Side-chain changes in a minibinder against a DUF7344 domain

The starting design was an 82-residue helical minibinder, and it could not be placed with confidence on its target, a DUF7344 domain-containing protein from Halomicroarcula marina. All structures and binding effects here were predicted by computation, and none was measured.

Target: MNTSKENTLDTLHRCLANKRRRMILYYLHRTEDGVASLDDFVDYIVSQEANSSAPDSTRVAIALYHKHLPMLADCGLIDFDRRTETARYSPDSTDDYARALLDSQEAELAKEFS

Starting binder: SNLISPAQLKRIADSFAERFAELRGEGIEPAEIERRLSFSLVDILKEFELIDEKQAEELKKEINEDYEEEVEEIKEKQKKNQ

Backbone model:
């Protein structure tokens, strides 16, 4: 096995083993320009999790700014500008794996609306 | 990159969706569903040799930290509602 390829997969796996990181990517995929702010992500996540004991928006923001967005940037799936608190989706990255997981999860969720 | 073959990708995505469906049917809390689903993903990737044991341990540690943060947040909100 090529060691550099294995390291790339490790980075992708790290990024995708967390629901909120998957939600960030899903949200960015649906935006017109593939761009969103920290506040946009916080509002989205809080709205999606409200039924299960709404999360503290301040704790979500801290986790996104210091952990999740930097991790997604490190794996090459987004560009994150800490000064403007803005993220941009990078669709030319190695995103086939992320897209497959996101699509499978969304297809399963959609079954509850039928 | 072409690190995952189309066949491997399909098997991983199918297994992920199947486990998600199974966990949703067990009537457990959403935070616990996410923890178990994420652990299952790590185990699948390790089985396919896409990550090694050290990488798997790091992922599981992060998953547990995320879980504990969510549980603590719920406890804090319950106390404030008293």
């Amino acid at each position: 096995m090529n060691t550099s390829k294995e390291n790339t997969l490790d980075t992708l796996h790290r990024c995708l083993a967390n629901k909120r990181r998957r939600m960030i990517l899903y949200y960015l995929h649906r935006t017109e320009d593939g761009v969103a702010s920290l506040d946009d992500f916080v509002d989205y996540i809080v709205s999606q999790e409200a039924n299960s004991s709404a999360p503290d928006s301040t704790r979500v923001a801290i986790a996104l700014y210091h952990k999740h967005l930097p991790m997604l940037a490190d794996c090459g799936l987004i560009d994150f500008d800490r000064r403007t608190e803005t993220a941009r989706y990078s669709p030319d990255s190695t995103d086939d794996y992320a897209r497959a997981l996101l699509d499978s999860q969304e297809a399963e969720l959609a079954k509850e609306f039928s | 990159s072409n690190l995952i073959s189309p066949a491997q990708l399909k098997r991983i995505a199918d297994s992920f969706a199947e486990r998600f469906a199974e966990l949703r049917g067990e009537g457990i809390e959403p935070a616990e569903i996410e923890r178990r689903l994420s652990f299952s993903l790590v185990d699948i990737l390790k089985e396919f040799e896409l990550i090694d044991e050290k990488q798997a341990e790091e992922l599981k540690k992060e998953i547990n930290e995320d879980y504990e943060e969510e549980v603590e947040e719920i406890k804090e909100k319950q106390k404030k509602n008293q």

Each mutant was built from, and compared with, the best design so far, called the reference. Changes always refer to binder residues.

1. Leu3Ile/Pro30Leu seemed to lower predicted affinity. The changes lay in the N-terminal loop and helix 2. Neither mutant nor reference had a reliable pose, so no contacts could explain the decline.

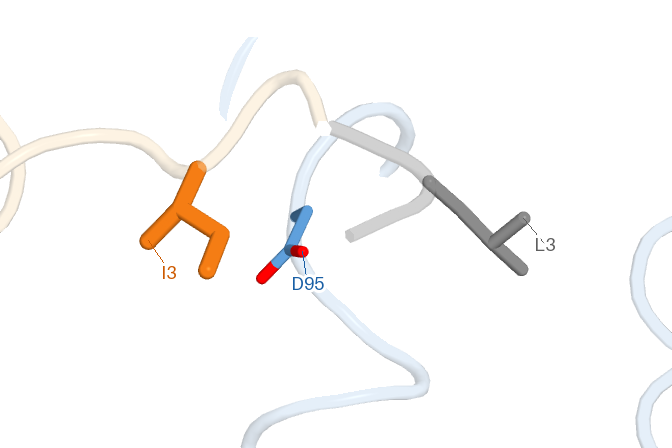
Leu3Ile near target Asp95, with the old binder laid onto the new pose, the old side chain gray, the new one orange and target residues blue. The close-ups each come from a single predicted structure, whose polar contacts are dashed; a bond that most other predictions lack is treated as absent in the text.

2. Given Ala17Ser/Ile63Ala, the model expected greatly improved binding, and this mutant became the reference. A credible pose emerged, with Ser17 of helix 1 against target Glu108 and Ala63 of helix 3 making no lasting contact. The hydroxyl may have suited that polar surface, or the smaller Ala63 may have altered the binder's own packing.

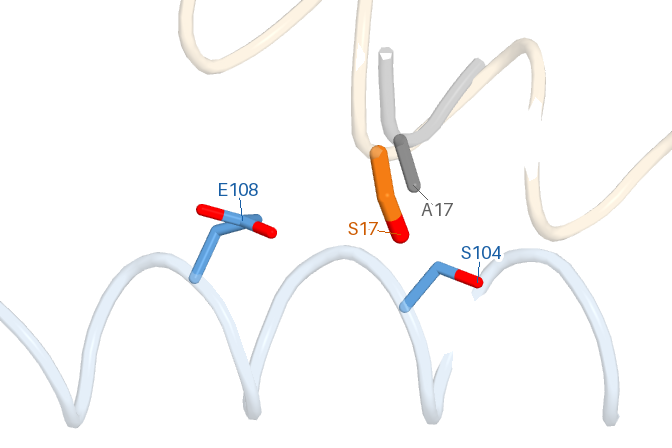
Ala17Ser with target Ser104 and Glu108.

3. Leu3Trp/Leu45Ile/Ile51Met was predicted to be highly detrimental, leaving no dependable pose. Leu45 of helix 2 had rested on target Leu9, His13 and Tyr97, whereas loop residue Ile51 only grazed the target and Leu3 had no stable contact. Isoleucine, branched near the backbone, may have fitted that patch poorly.

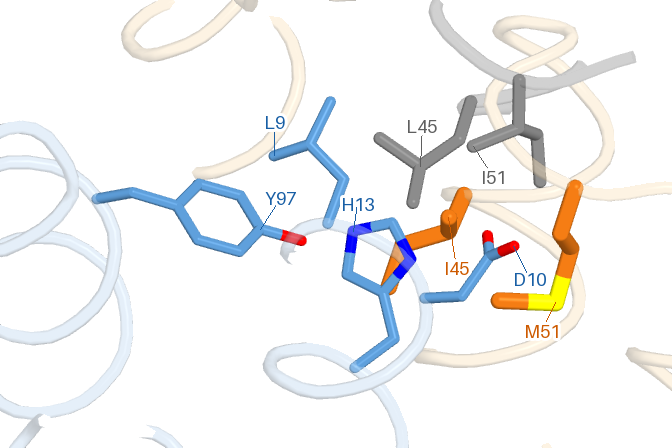
Leu45Ile/Ile51Met with target Leu9, Asp10, His13 and Tyr97.

4. Phe20Met/Leu50Phe/Leu59Ile probably bound far more loosely than the reference, by the model's account. Met20 in helix 1 kept target Glu108 but lost Leu109, and loop residue 50 traded target Leu9 for His13. In helix 3, Leu59 had covered target Asp10, His13 and Arg14, but Ile59 reached only Arg14. New contacts elsewhere apparently could not offset the thinner packing.

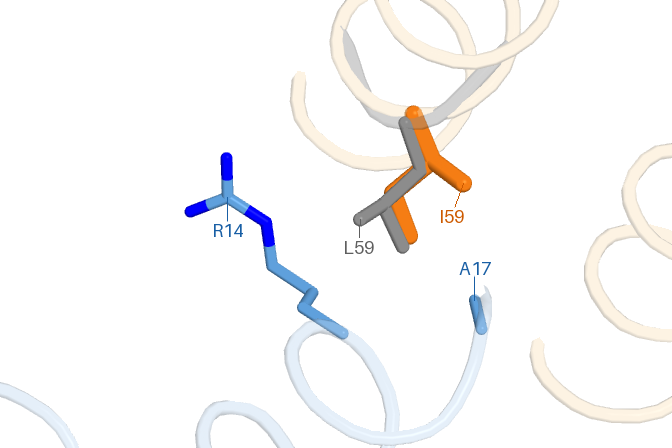
Leu59Ile with target Arg14 and Ala17, the old binder laid onto the new pose.

5. The Ile4Arg/Ala13Gln/Leu45Ala mutant was expected to show much weaker binding, and its pose shifted. Loop residue Ile4 had packed on target Leu9 and Tyr97, but Arg4 only brushed Leu9, while Ala45 retained just target His13. Gln13 in helix 1 hydrogen-bonded to target Ser104 and the Ala100 backbone, which presumably did not repay the lost hydrophobic cover.

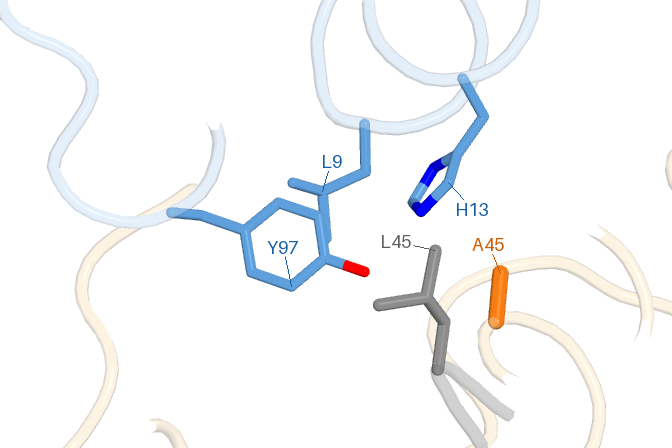
Leu45Ala with target Leu9, His13 and Tyr97.

6. Ile4Val/Glu34Lys/Leu50Val bound far less strongly in the model, and its placement became uncertain. Glu34 of helix 2 had lain against target Asn18 and Lys19, with a hydrogen bond to the Lys19 backbone and a salt bridge to Arg22. Lysine was likely repelled there, and both valines shortened side chains that had covered target Leu9.

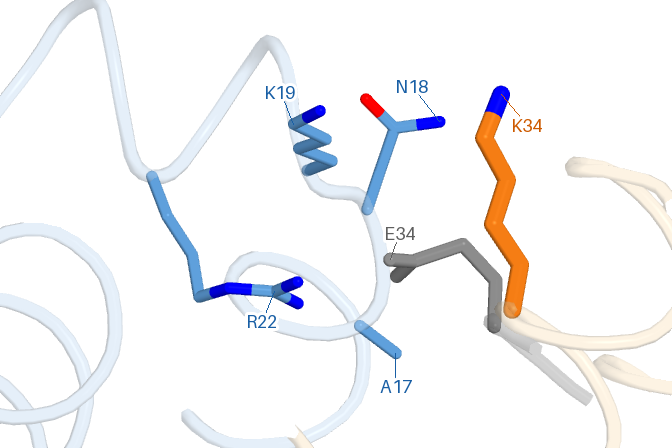
Glu34Lys with target Ala17, Asn18, Lys19 and Arg22, the mutant laid onto the earlier pose.

7. Arg24Tyr/Glu69Leu appeared to leave predicted affinity much lower, with no trustworthy pose. Arg24 in helix 1 had paired with target Glu112, despite lying near target Lys19, and Glu69 in helix 3 with target Lys67. Uncharged replacements could form neither salt bridge, a plausible cause of the decline.

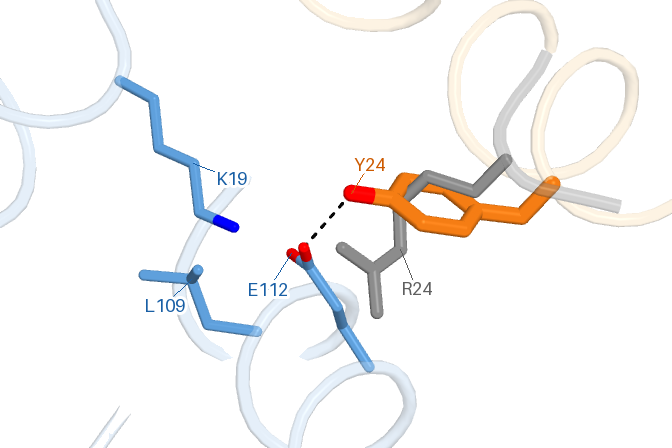
Arg24Tyr with target Lys19, Leu109 and Glu112.

8. With Phe16Tyr/Glu62Arg, the model expected sharply diminished binding. Tyr16 in helix 1 kept the phenylalanine's packing on target Leu101, Ser104 and Gln105, and hydrogen-bonded to Arg22 and Gln105. In helix 3, however, Arg62 replaced a salt bridge to target Arg14 with a meeting of like charges, the likelier source of harm.

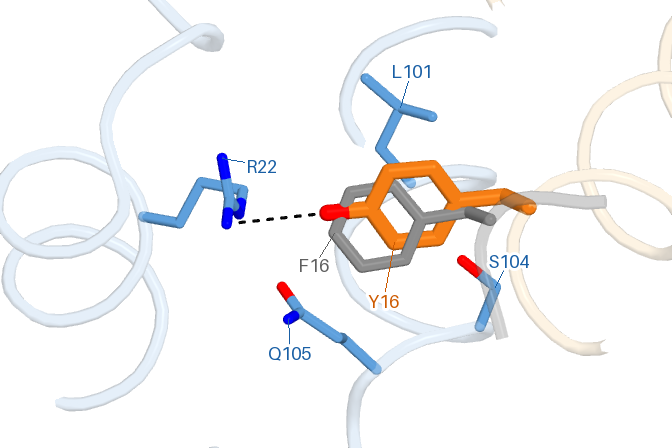
Phe16Tyr with target Arg22, Leu101, Ser104 and Gln105.

9. Arg24Lys/Leu45Tyr/Lys77Glu was predicted to benefit binding, and the mutant became the reference. Tyr45 preserved the packing on target Leu9, His13 and Tyr97 while adding hydrogen bonds to the last two. In helix 3, Lys77 had touched only target Arg59, whereas Glu77 also reached Pro55 and Asp56, hydrogen-bonding to the Asp56 backbone. Lys24 paired with target Glu108 instead of Glu112, though close to Lys111. Any of the three could have contributed.

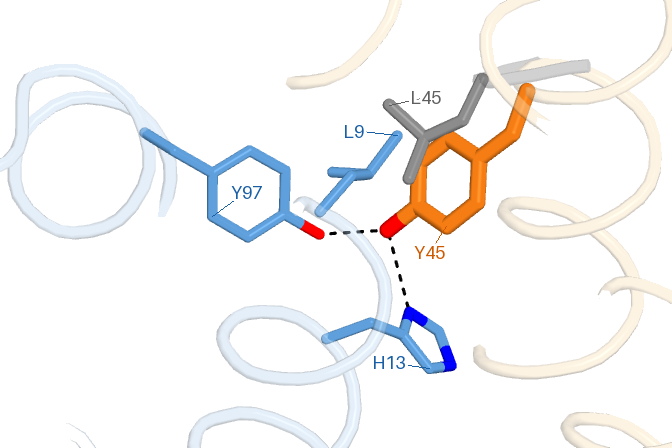
Leu45Tyr with target Leu9, His13 and Tyr97.

10. Lys24Asp/Tyr45Ala/Glu70Met came out as probably much looser than the reference, and the model settled on no pose. Alanine removed the ring and hydroxyl that had engaged target Leu9, His13 and Tyr97, and Asp24 put an acid where a base had paired with target Glu108. Both seemed likelier causes than replacing Glu70, a helix 3 residue without steady target contact.

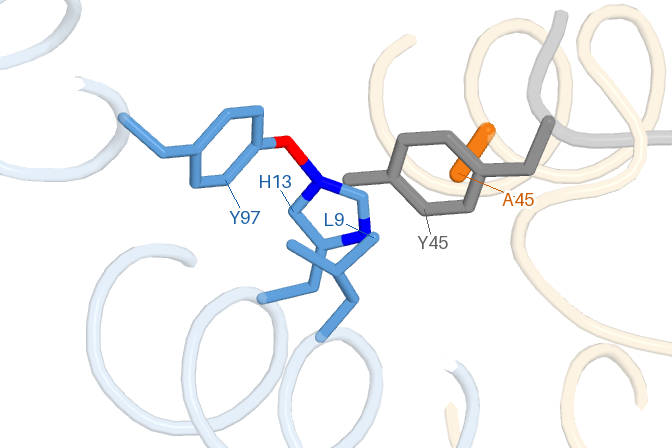
Tyr45Ala with target Leu9, His13 and Tyr97.

11. The Ser17Ala/Lys24Arg/Glu77Lys mutant was expected to bind more weakly. Ala17 lost the serine's hydrogen bond to the backbone of target Ser104, and Arg24 returned to target Glu112. Lys77 made no lasting contact, and binder Glu73 lost its salt bridge to target Arg59. Since Tyr45 remained, at least one of the three reversions appeared to matter.

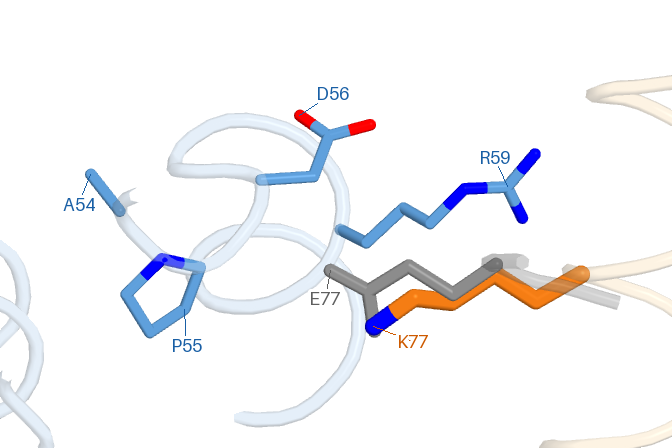
Glu77Lys with target Ala54, Pro55, Asp56 and Arg59.

12. Glu34Tyr/Glu77Asp bound much less strongly in the prediction, from a shifted pose. Tyr34 gave up the salt bridge to target Arg22, lying on target Leu16 and Ala17 and hydrogen-bonding to Gln105. Asp77 left the target's Pro55–Arg59 stretch for Arg20. Both original glutamates may have helped hold the binder in register.

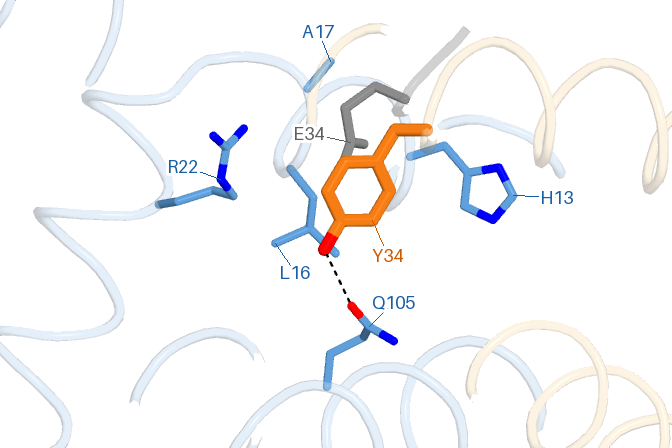
Glu34Tyr with target His13, Leu16, Ala17, Arg22 and Gln105, the old binder laid onto the new pose.

13. Ile4Glu/Ala13Gly/Leu50Ile seemed to reduce predicted affinity greatly, and no convincing pose remained. Ile4 and Leu50 had both touched target Leu9, a nonpolar partner ill suited to glutamate. Glycine removed the methyl group that had rested on target Ala100 and may also have loosened helix 1.

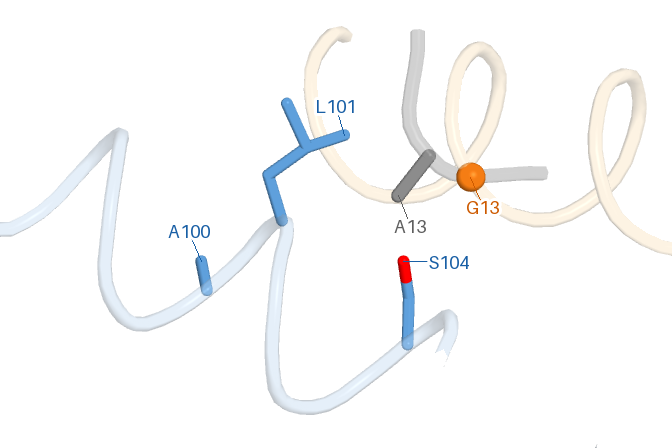
Ala13Gly with target Ala100, Leu101 and Ser104.

14. Given Lys24Glu/Glu34Ser/Glu77Lys, the model expected far poorer binding, in a different pose. Glu24 had no steady partner, Ser34 hydrogen-bonded to target Lys19, and Lys77 to the backbone of target Ala54. These bonds were apparently poor substitutes for the salt bridges to target Glu108 and Arg22.

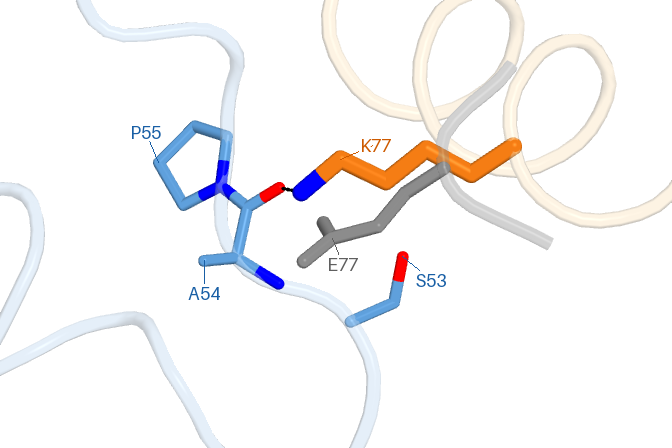
Glu77Lys with target Ser53, Ala54 and Pro55, the old binder laid onto the new pose.

15. Glu34Phe/Glu77Lys was predicted to be very damaging. The binder docked differently, with Phe34 on target Lys67 and Met71 and Lys77 on target His13. Mutant 11 had carried Lys77 without such a move, so losing the pairing of Glu34 with target Arg22 was the stronger suspect.

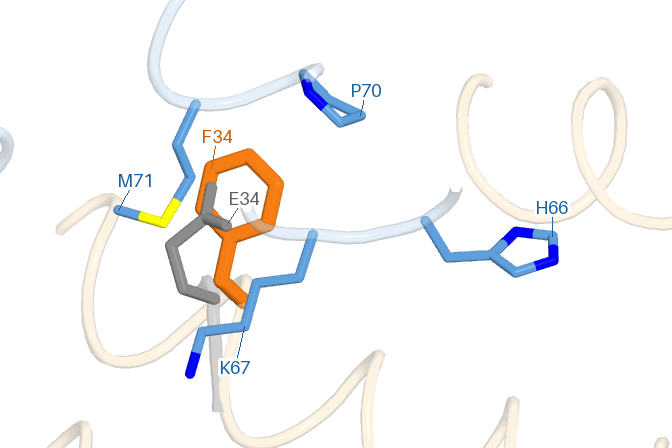
Glu34Phe with target His66, Lys67, Pro70 and Met71, the old binder laid onto the new pose.

16. Glu77Tyr/Lys80Ile was probably indistinguishable from the reference in modelled affinity, and was not kept. Tyr77 still packed on target Asp56 and Arg59, now hydrogen-bonding to the Ala54 backbone. Ile80 in helix 3 removed a positive charge near target Arg59, but binder Glu73 lost its salt bridge there. Gains and losses may have cancelled.

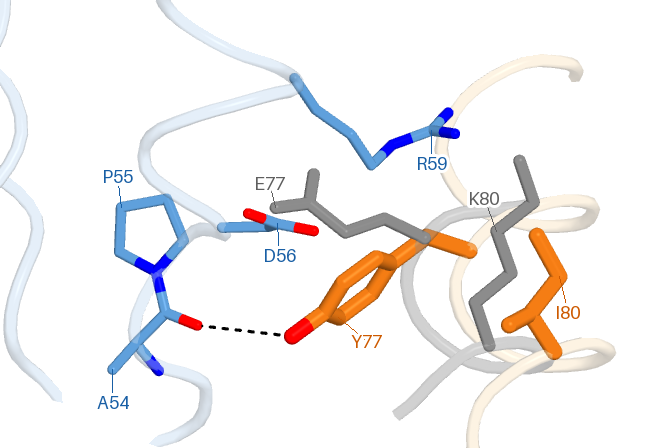
Glu77Tyr/Lys80Ile with target Ala54, Pro55, Asp56 and Arg59.

17. The Tyr45Lys/Gln55Asn mutant was expected to show far weaker binding and could not be reliably placed. Lysine put a charge where the ring had covered target Leu9, His13 and Tyr97, probably a poor match. The shorter Asn55 in helix 3 may also have fallen short of target Asp10, the glutamine's hydrogen-bond partner.

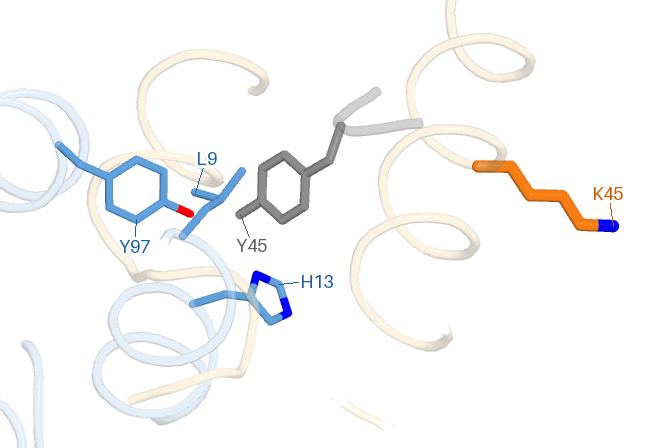
Tyr45Lys with target Leu9, His13 and Tyr97, the mutant laid onto the earlier pose.

18. Ile4Leu/Leu41Ile/Glu62Asp bound about as strongly as the reference in the model, and was not kept. Leu4 packed on target Tyr97 instead of Leu9, Ile41 in helix 2 still met target His13, and Asp62 kept the salt bridge to target Arg14. Preserving each side chain's chemical character apparently sufficed.

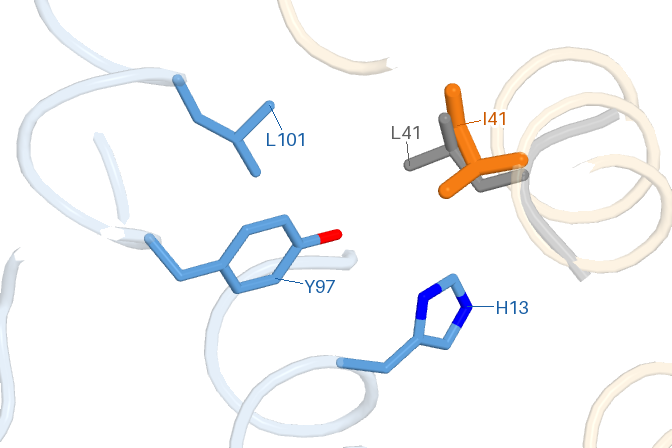
Leu41Ile with target His13, Tyr97 and Leu101.

The best design was mutant 9, carrying Ala17Ser/Arg24Lys/Leu45Tyr/Ile63Ala/Lys77Glu. It had a confidently modelled interface and was predicted to bind far better than the start.

Final binder: SNLISPAQLKRIADSFSERFAELKGEGIEPAEIERRLSFSLVDIYKEFELIDEKQAEELKKEANEDYEEEVEEIKEEQKKNQ

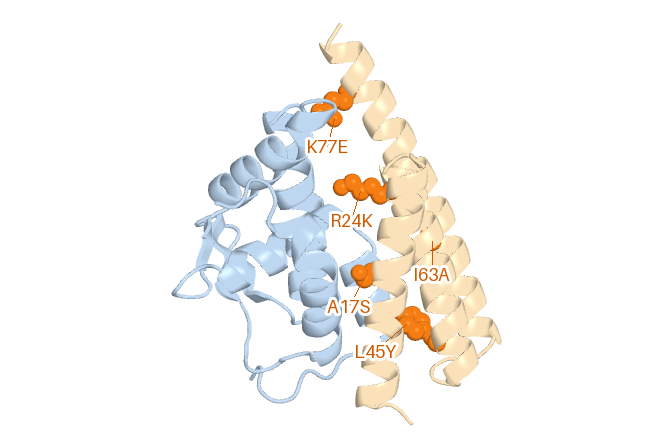
The whole final complex, with the target pale blue, the binder pale orange and side chains that differ from the start as orange spheres.

Because changes always came in groups, each positional preference was an inference. The predictions favored hydrophobic cover over target Leu9, His13 and Tyr97: tyrosine at binder position 45, able both to pack and to hydrogen-bond, supported by isoleucine or leucine at 4 and 41 and leucine at 50 and 59. Along helix 1, they favored small residues at 13 and 17, alanine against target Ala100 and serine against Ser104, with phenylalanines at 16 and 20 on the neighboring surface.

Around this core, the predictions favored complementary charges: Glu34 for target Arg22, an acid at 62 for Arg14, Glu69 for Lys67, and a base at 24 for Glu108 or Glu112. Glutamate or tyrosine at 77 suited the surface around target Asp56 and Arg59. They argued against replacing Glu34, reversing the charge at 24 or 62, placing charged residues at 4 or 45, and shrinking the side chains that covered target Leu9.